# Recognition of a DUF86 domain-containing protein by a helical minibinder

The surface covered by the binder on this bacterial DUF86 domain-containing protein is built from helices and adjoining loop residues. It mixes charged and polar side chains with aliphatic and aromatic ones. The binder is a 75-residue miniprotein that meets it with its second and third helices.

Target sequence: MRPKRTPRTLEQIGDAASFVLSVTEGKTLADYAADRLLRQAVERNLEIIGEAVGRLGRDAPETVSRLSEHERIMAFRNVLIHGYDLVDDELVWDTIKTKLPVLLSEVDALLKERSR

Starting binder sequence: SKELSPADKKTIEELAVAKIPTFDDLIDAMVFVNYLREKYGDDQAELLDALQQAIKAEYEGAFEKMNALMKALAQ

Here is the predicted structure of the unmutated complex.
């Protein structure tokens, strides 16, 4: 029996989402906009998330459909890679605060289902 | 090689001339480009690269105009 990639990919998404939420905890948009190192770390991890969601969509379409915003997450990653000069810090910040908590909750639920 | 369906061709033609004034409009357009890349792969890669470039260029123009306006209003 070969090891399954889906739990590993879900863990990668959860780890990257948790990291972004952790490093932005207690910060404001002004803090984020003023801190280039923080912005670069967040953007890297959003890229990791979008890439992993893409792999999940290829490997386990039924699983990825349970991530409510998966299509927009993948599209957002592509904009980050190809359009850094065009991306407003406020829009990235809003994505972190409104999308990542939902994504993490959905990933955690899927991982709990598989551990049973 | 896989050819565009009539429906996809029509949507591509519409996107190629679409106004993209907001970030949400950009994300919506890119969701469809990603769908096309998954469906057609390398068979339409050159067309899809051109479409993505057109979408990006349209949004860049709108973004720059909006930022210039907002800067002027803050004076």
């Amino acid at each position: 029996m070969r090891p399954k990639r889906t739990p590993r990919t879900l863990e990668q998404i959860g780890d990257a989402a948790s990291f972004v939420l952790s490093v932005t905890e207690g910060k404001t948009l002004a803090d984020y906009a003023a801190d280039r190192l923080l912005r670069q770390a967040v953007e890297r991890n959003l890229e990791i998330i979008g890439e992993a969601v893409g792999r999940l969509g290829r490997d386990a379409p039924e699983t990825v459909s349970r991530l409510s915003e998966h299509e927009r997450i993948m599209a957002f990653r592509n904009v980050l890679i190809h359009g850094y000069d065009l991306v407003d810090d406020e829009l990235v910040w809003d994505t972190i605060k409104t999308k990542l908590p939902v994504l993490l909750s959905e990933v955690d639920a899927l991982l709990k289902e598989r551990s049973r | 090689s896989k050819e565009l369906s009539p429906a996809d061709k029509k949507t591509i033609e519409e996107l190629a001339v679409a106004k993209i004034p907001t970030f949400d409009d950009l994300i919506d357009a890119m969701v469809f480009v990603n769908y096309l890349r998954e469906k057609y792969g390398d068979d339409q890669a050159e067309l899809l690269d051109a479409l993505q470039q057109a979408i990006k260029a349209e949004y860049e123009g709108a973004f720059e105009k909006m930022n210039a306006l907002m800067k002027a209003l803050a004076q």

Every structure and every verdict on binding here comes from computation, not measurement. Each mutant is made from, and compared with, the best design so far, called the baseline.

## Asp24Trp

With Asp24Trp, predicted binding weakens. Asp24, on binder helix 2, forms a salt bridge with the target's Arg72, and the mutant cannot be placed reliably on the target. Trading a complementary charge for a bulky neutral ring is the likely cost. Asp24 stays.

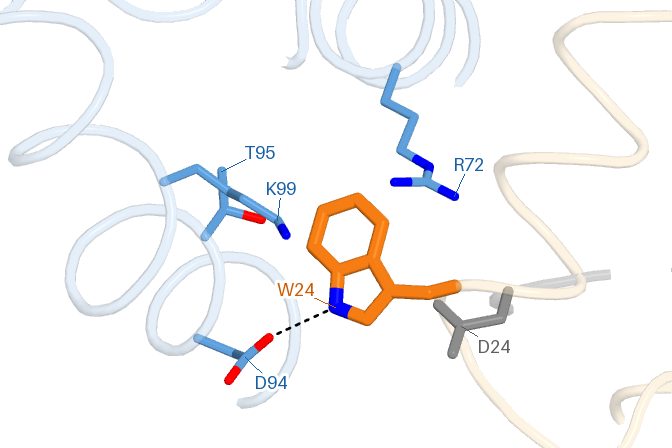
Asp24Trp, with the old side chain gray, the new one orange, and target residues Arg72, Asp94, Thr95 and Lys99 blue. Each close-up shows one of several predicted models, with close polar atoms joined by dashes; some don't hold up in repeat predictions, and the text doesn't count them.

## Lys56Phe

Mutant Lys56Phe behaves in the model as a greatly improved binder. On helix 3, Lys56 hydrogen-bonds to the backbone of target His82 and rests against Leu86. Phenylalanine gives up that bond but lies across the target's Val79, His82, Gly83 and Leu86, while binder Phe63 loses touch with Leu86. This largely nonpolar patch probably suits a ring better than a charged amine, which is costly to remove from water. The mutant becomes the baseline.

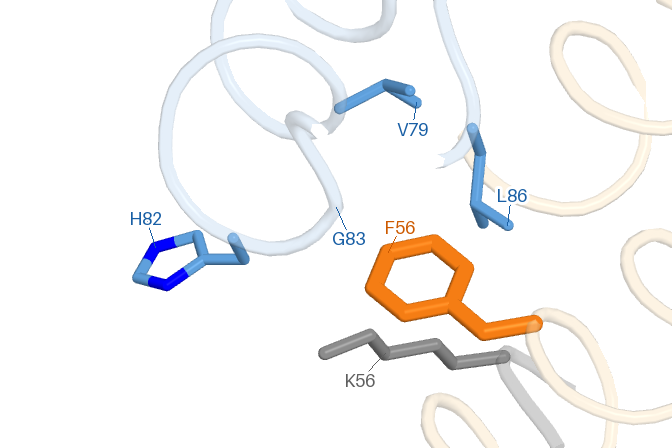
Lys56Phe beside target residues Val79, His82, Gly83 and Leu86.

## Asp43Ser

The predicted affinity of Asp43Ser, set against the baseline, comes out even. Neither side chain at this helix 3 position keeps a steady contact with the target, which may be why the lost charge matters little. The edit is not kept.

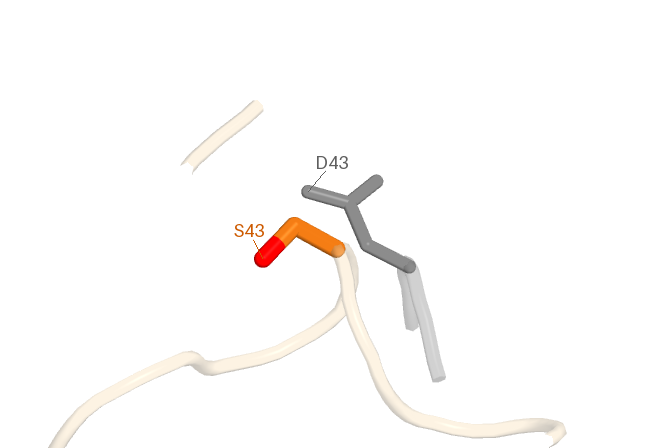
Asp43Ser, with no target residue near enough to be drawn.

## Glu60Gln

With Glu60Gln, modelled binding holds steady. Both side chains lean from helix 3 onto target Leu86. They are nearly the same shape, so the contact appears to depend on their shared carbon stem more than on charge. Glu60 remains.

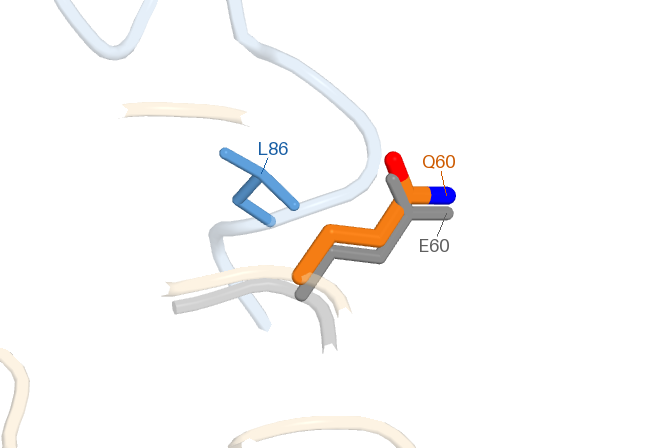
Glu60Gln next to target Leu86.

## Phe56Met

Mutant Phe56Met is predicted to bind about as well as the baseline. Methionine only grazes target Val79, His82, Gly83 and Leu86, which the ring covers, and binder Phe63 regains contact with Leu86. A long nonpolar side chain seems an adequate substitute, though such light contacts do not fully explain the tie. The baseline keeps Phe56.

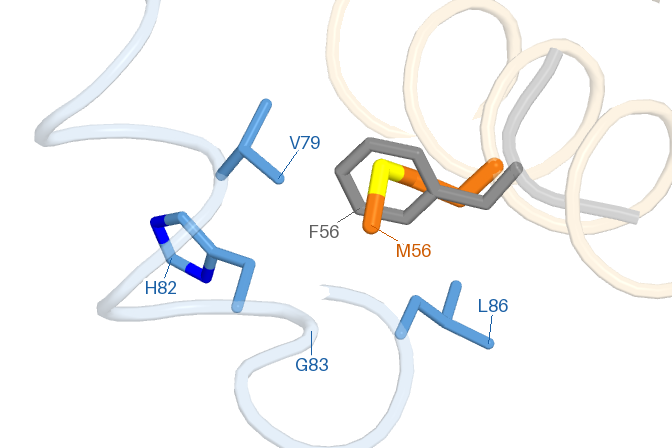
Phe56Met with target residues Val79, His82, Gly83 and Leu86.

## Ile27Trp

The computed affinity of Ile27Trp falls far behind the baseline. Ile27, on helix 2, nestles against the target's Arg72, Ala75 and Phe76. The mutant has no dependable bound arrangement, so its contacts are unknown, but an indole is plausibly too large for this space. The edit is dropped.

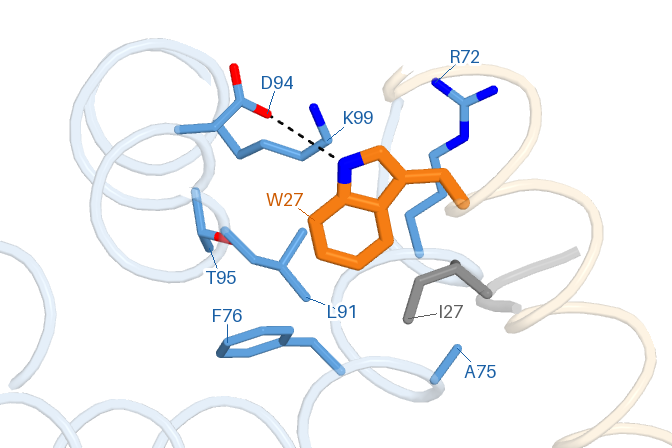
Ile27Trp among target residues including Arg72, Ala75, Phe76 and Leu91.

## Tyr35Arg

With Tyr35Arg, predicted binding improves. Tyr35, on helix 2, has no lasting contact with the target, whereas arginine forms a salt bridge with target Glu71. Its length and positive charge apparently bring an idle position into the interface. Arg35 joins Phe56 in the baseline.

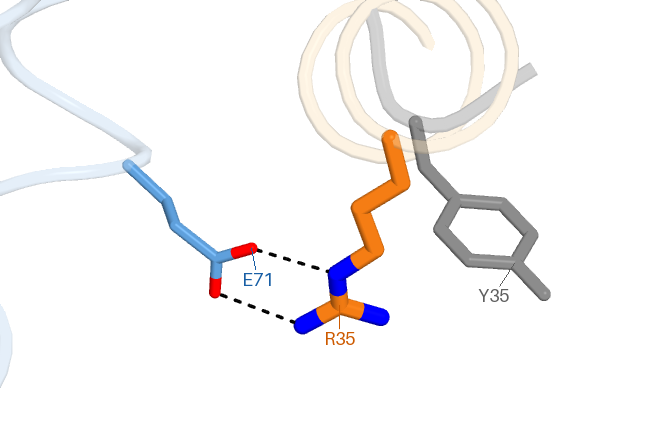
Tyr35Arg beside target Glu71.

## Ile27Val

Mutant Ile27Val is modelled as a severely compromised binder. Valine still meets target Arg72 but no longer reaches Ala75 or Phe76. Contacts around target Leu86 also shift: binder Phe56 leaves it, Phe63 touches it, and Tyr59 hydrogen-bonds to its backbone. Taken with the tryptophan result, this suggests a closely fitted site where even one missing carbon matters. Ile27 stays.

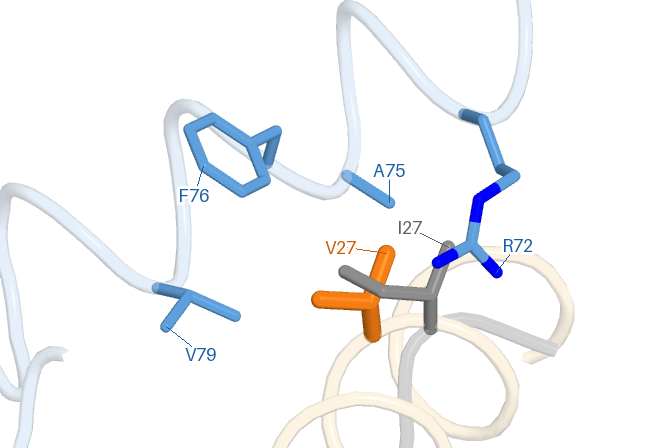
Ile27Val with target residues Arg72, Ala75, Phe76 and Val79.

## Phe56Gln

The expected affinity of Phe56Gln comes out far behind the baseline. The ring's broad coverage shrinks to a glancing touch on target His82, although binder Ile27 gains contact with target Val79. Glutamine is roughly as long as the tolerated methionine, so its polar tip is the probable liability. Phe56 is retained.

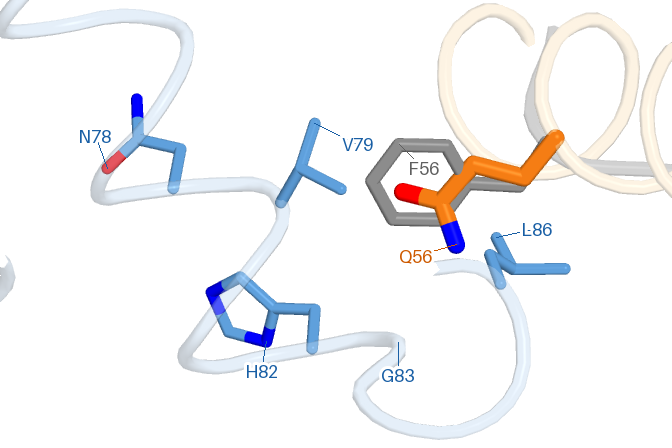
Phe56Gln with target residues Asn78, Val79, His82, Gly83 and Leu86.

## Phe63Met

With Phe63Met, computed binding improves. In the baseline, Phe63 on helix 3 has no steady hold on the target, while methionine settles against target Leu86. A flexible nonpolar chain may adapt to the branched leucine more easily than a rigid ring does. Met63 is carried forward.

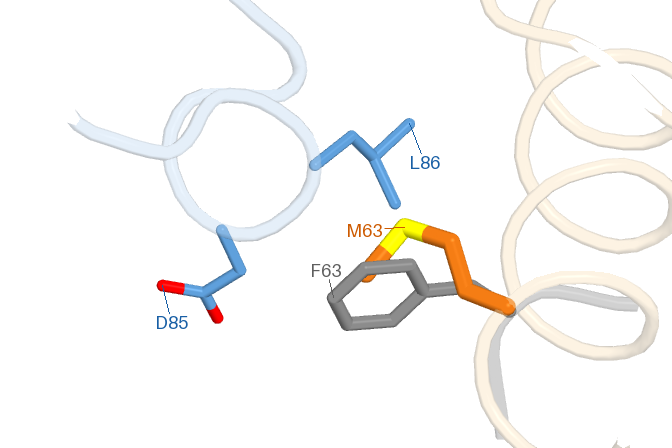
Phe63Met near target Asp85 and Leu86.

## Val31His

Mutant Val31His behaves in the prediction as a much poorer binder. Val31, on helix 2, sits against target Glu71 and Arg72. Histidine keeps contact with Glu71 and adds a hydrogen bond to it, but loses Arg72. Elsewhere, binder Met30 gains target Val79, and binder Met63 loses target Leu86. The larger, polar ring probably disturbs the fit more than its new bond can repay. Val31 remains.

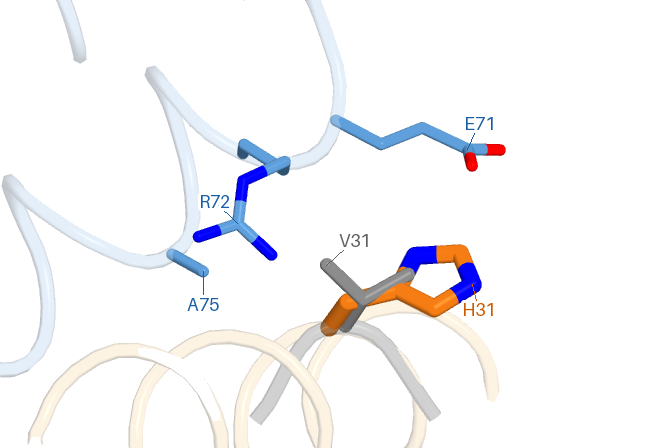
Val31His with target residues Glu71, Arg72 and Ala75.

## Glu64Lys

The modelled affinity of Glu64Lys is level with the baseline. This helix 3 position makes no persistent target contact with either charge, which likely explains its tolerance. Binder Met30 picks up a contact with target Ala75 without evident benefit. The edit is not adopted.

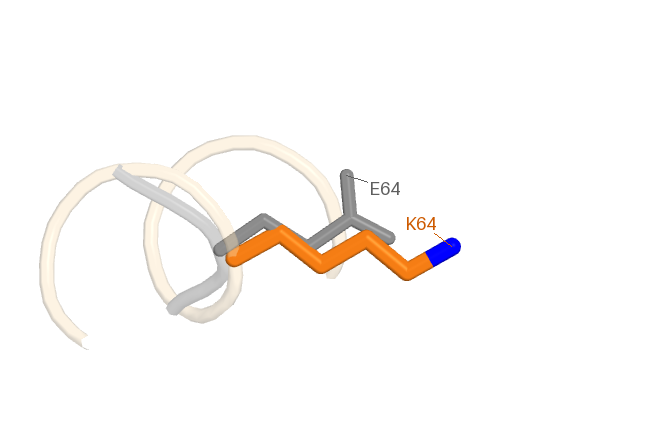
Glu64Lys, with no target residue close enough to appear.

## Asn34Gln

With Asn34Gln, predicted binding is essentially unchanged. Asn34, on helix 2, hydrogen-bonds to target Asn78, while the longer glutamine lies against target Met74 instead. One interaction seems to compensate for the other. The baseline keeps Asn34.

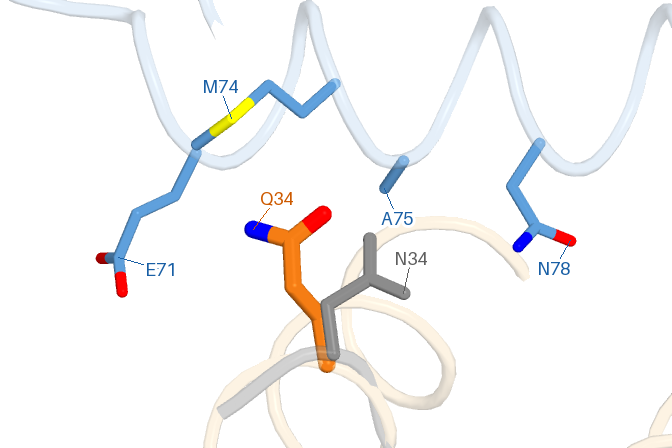
Asn34Gln with target residues Glu71, Met74, Ala75 and Asn78.

## Phe56Thr

Mutant Phe56Thr is computed to be a far weaker binder. Threonine reaches target Leu86 but loses the ring's contacts with Val79, His82 and Gly83. Short and polar, it appears to lack the extended nonpolar surface that phenylalanine and methionine share. Phe56 stays.

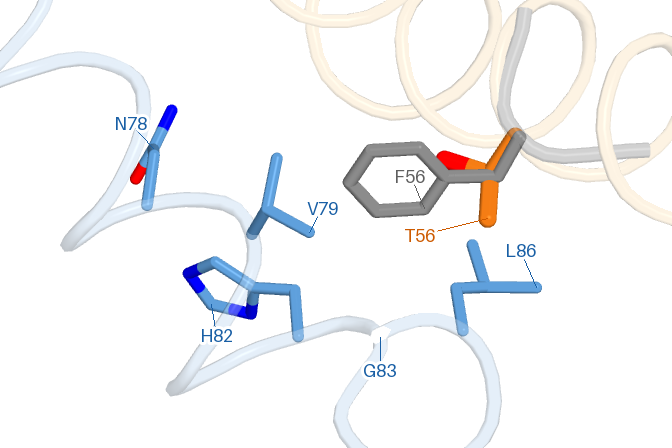
Phe56Thr with target residues Asn78, Val79, His82, Gly83 and Leu86.

## Tyr59Lys

The predicted affinity of Tyr59Lys trails the baseline by a wide margin. Both side chains touch target Leu86 from helix 3, so that contact alone does not explain the drop. Binder Phe23 loses target Val87, binder Met30 gains target Ala75 and Asn78, and binder Gln52 hydrogen-bonds to that same asparagine. Replacing a broad ring with a charged chain may reseat the binder less favorably. Tyr59 is retained.

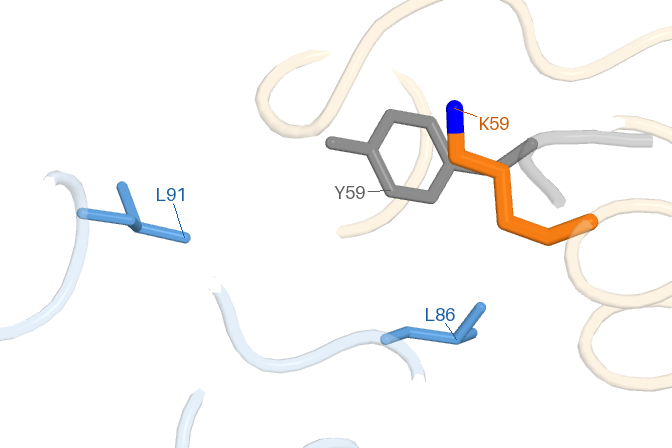
Tyr59Lys near target Leu86 and Leu91.

## Phe23Leu

With Phe23Leu, modelled binding weakens. Phe23, on helix 2, contacts target Phe76, Val87 and Leu91, and leucine keeps all but Phe76. Binder Ile27 and Phe56 also lose target Ala75 and Gly83, respectively. Meanwhile binder Met30 gains target Ala75 and Asn78, and binder Glu60 hydrogen-bonds to target His82. The missing contact between aromatic rings is a plausible cause of the decline. The edit is dropped.

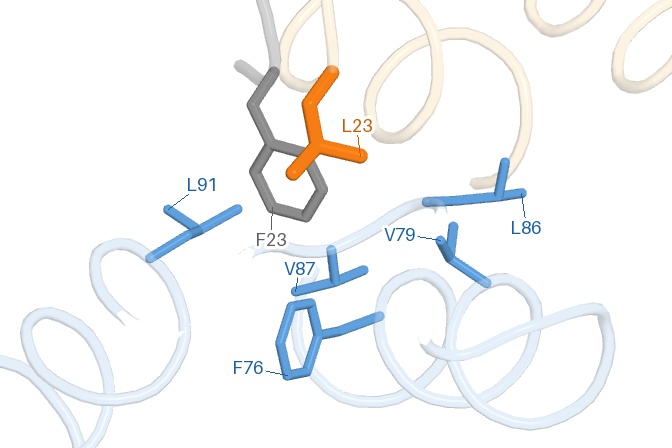
Phe23Leu with target residues Phe76, Val79, Leu86, Val87 and Leu91.

## Ile27Tyr

Mutant Ile27Tyr behaves in the model as a badly compromised binder. Isoleucine's fit against target Arg72, Ala75 and Phe76 gives way to a complex too uncertain to interpret. Like tryptophan, tyrosine probably overfills a space that valine underfills. Ile27 stays.

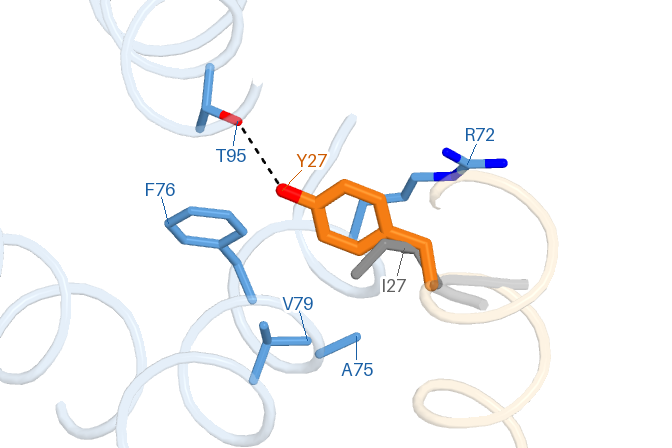
Ile27Tyr with target residues Arg72, Ala75, Phe76, Val79 and Thr95.

## Tyr35Arg, Lys56Phe and Phe63Met together

The best design overall carries Tyr35Arg, Lys56Phe and Phe63Met. It is predicted to bind far better than the start, and its interface is modelled with confidence.

Final binder sequence: SKELSPADKKTIEELAVAKIPTFDDLIDAMVFVNRLREKYGDDQAELLDALQQAIFAEYEGAMEKMNALMKALAQ

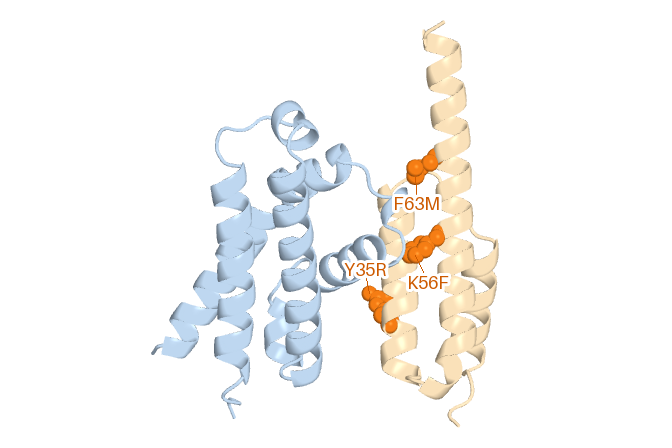
The final complex, with the target pale blue, the binder pale orange, and the side chains that differ from the start as orange spheres.

## What the target wants from a binder

The predictions favor a closely fitted nonpolar core. On binder helix 2, that means isoleucine at 27 against target Arg72, Ala75 and Phe76, a compact valine at 31, and phenylalanine at 23 against target Phe76, Val87 and Leu91. On helix 3, position 56 calls for a large nonpolar side chain, phenylalanine or methionine, facing target Val79, His82, Gly83 and Leu86. Tyrosine at 59 and methionine at 63 are the preferred neighbors of that leucine.

Complementary charges accompany this core: binder Asp24 and Asp28 pair with target Arg72, and binder Arg35 with target Glu71, although the contribution of Asp28 is untested. Binder positions 34, 43, 60 and 64 tolerate the edits tried without predicted gain.

The predictions disfavor enlarging or shortening Ile27, polar or charged side chains at 56, histidine at 31, lysine at 59, leucine at 23 and tryptophan at 24. On this surface, they tend to reward shape and charge matching more than an added hydrogen bond.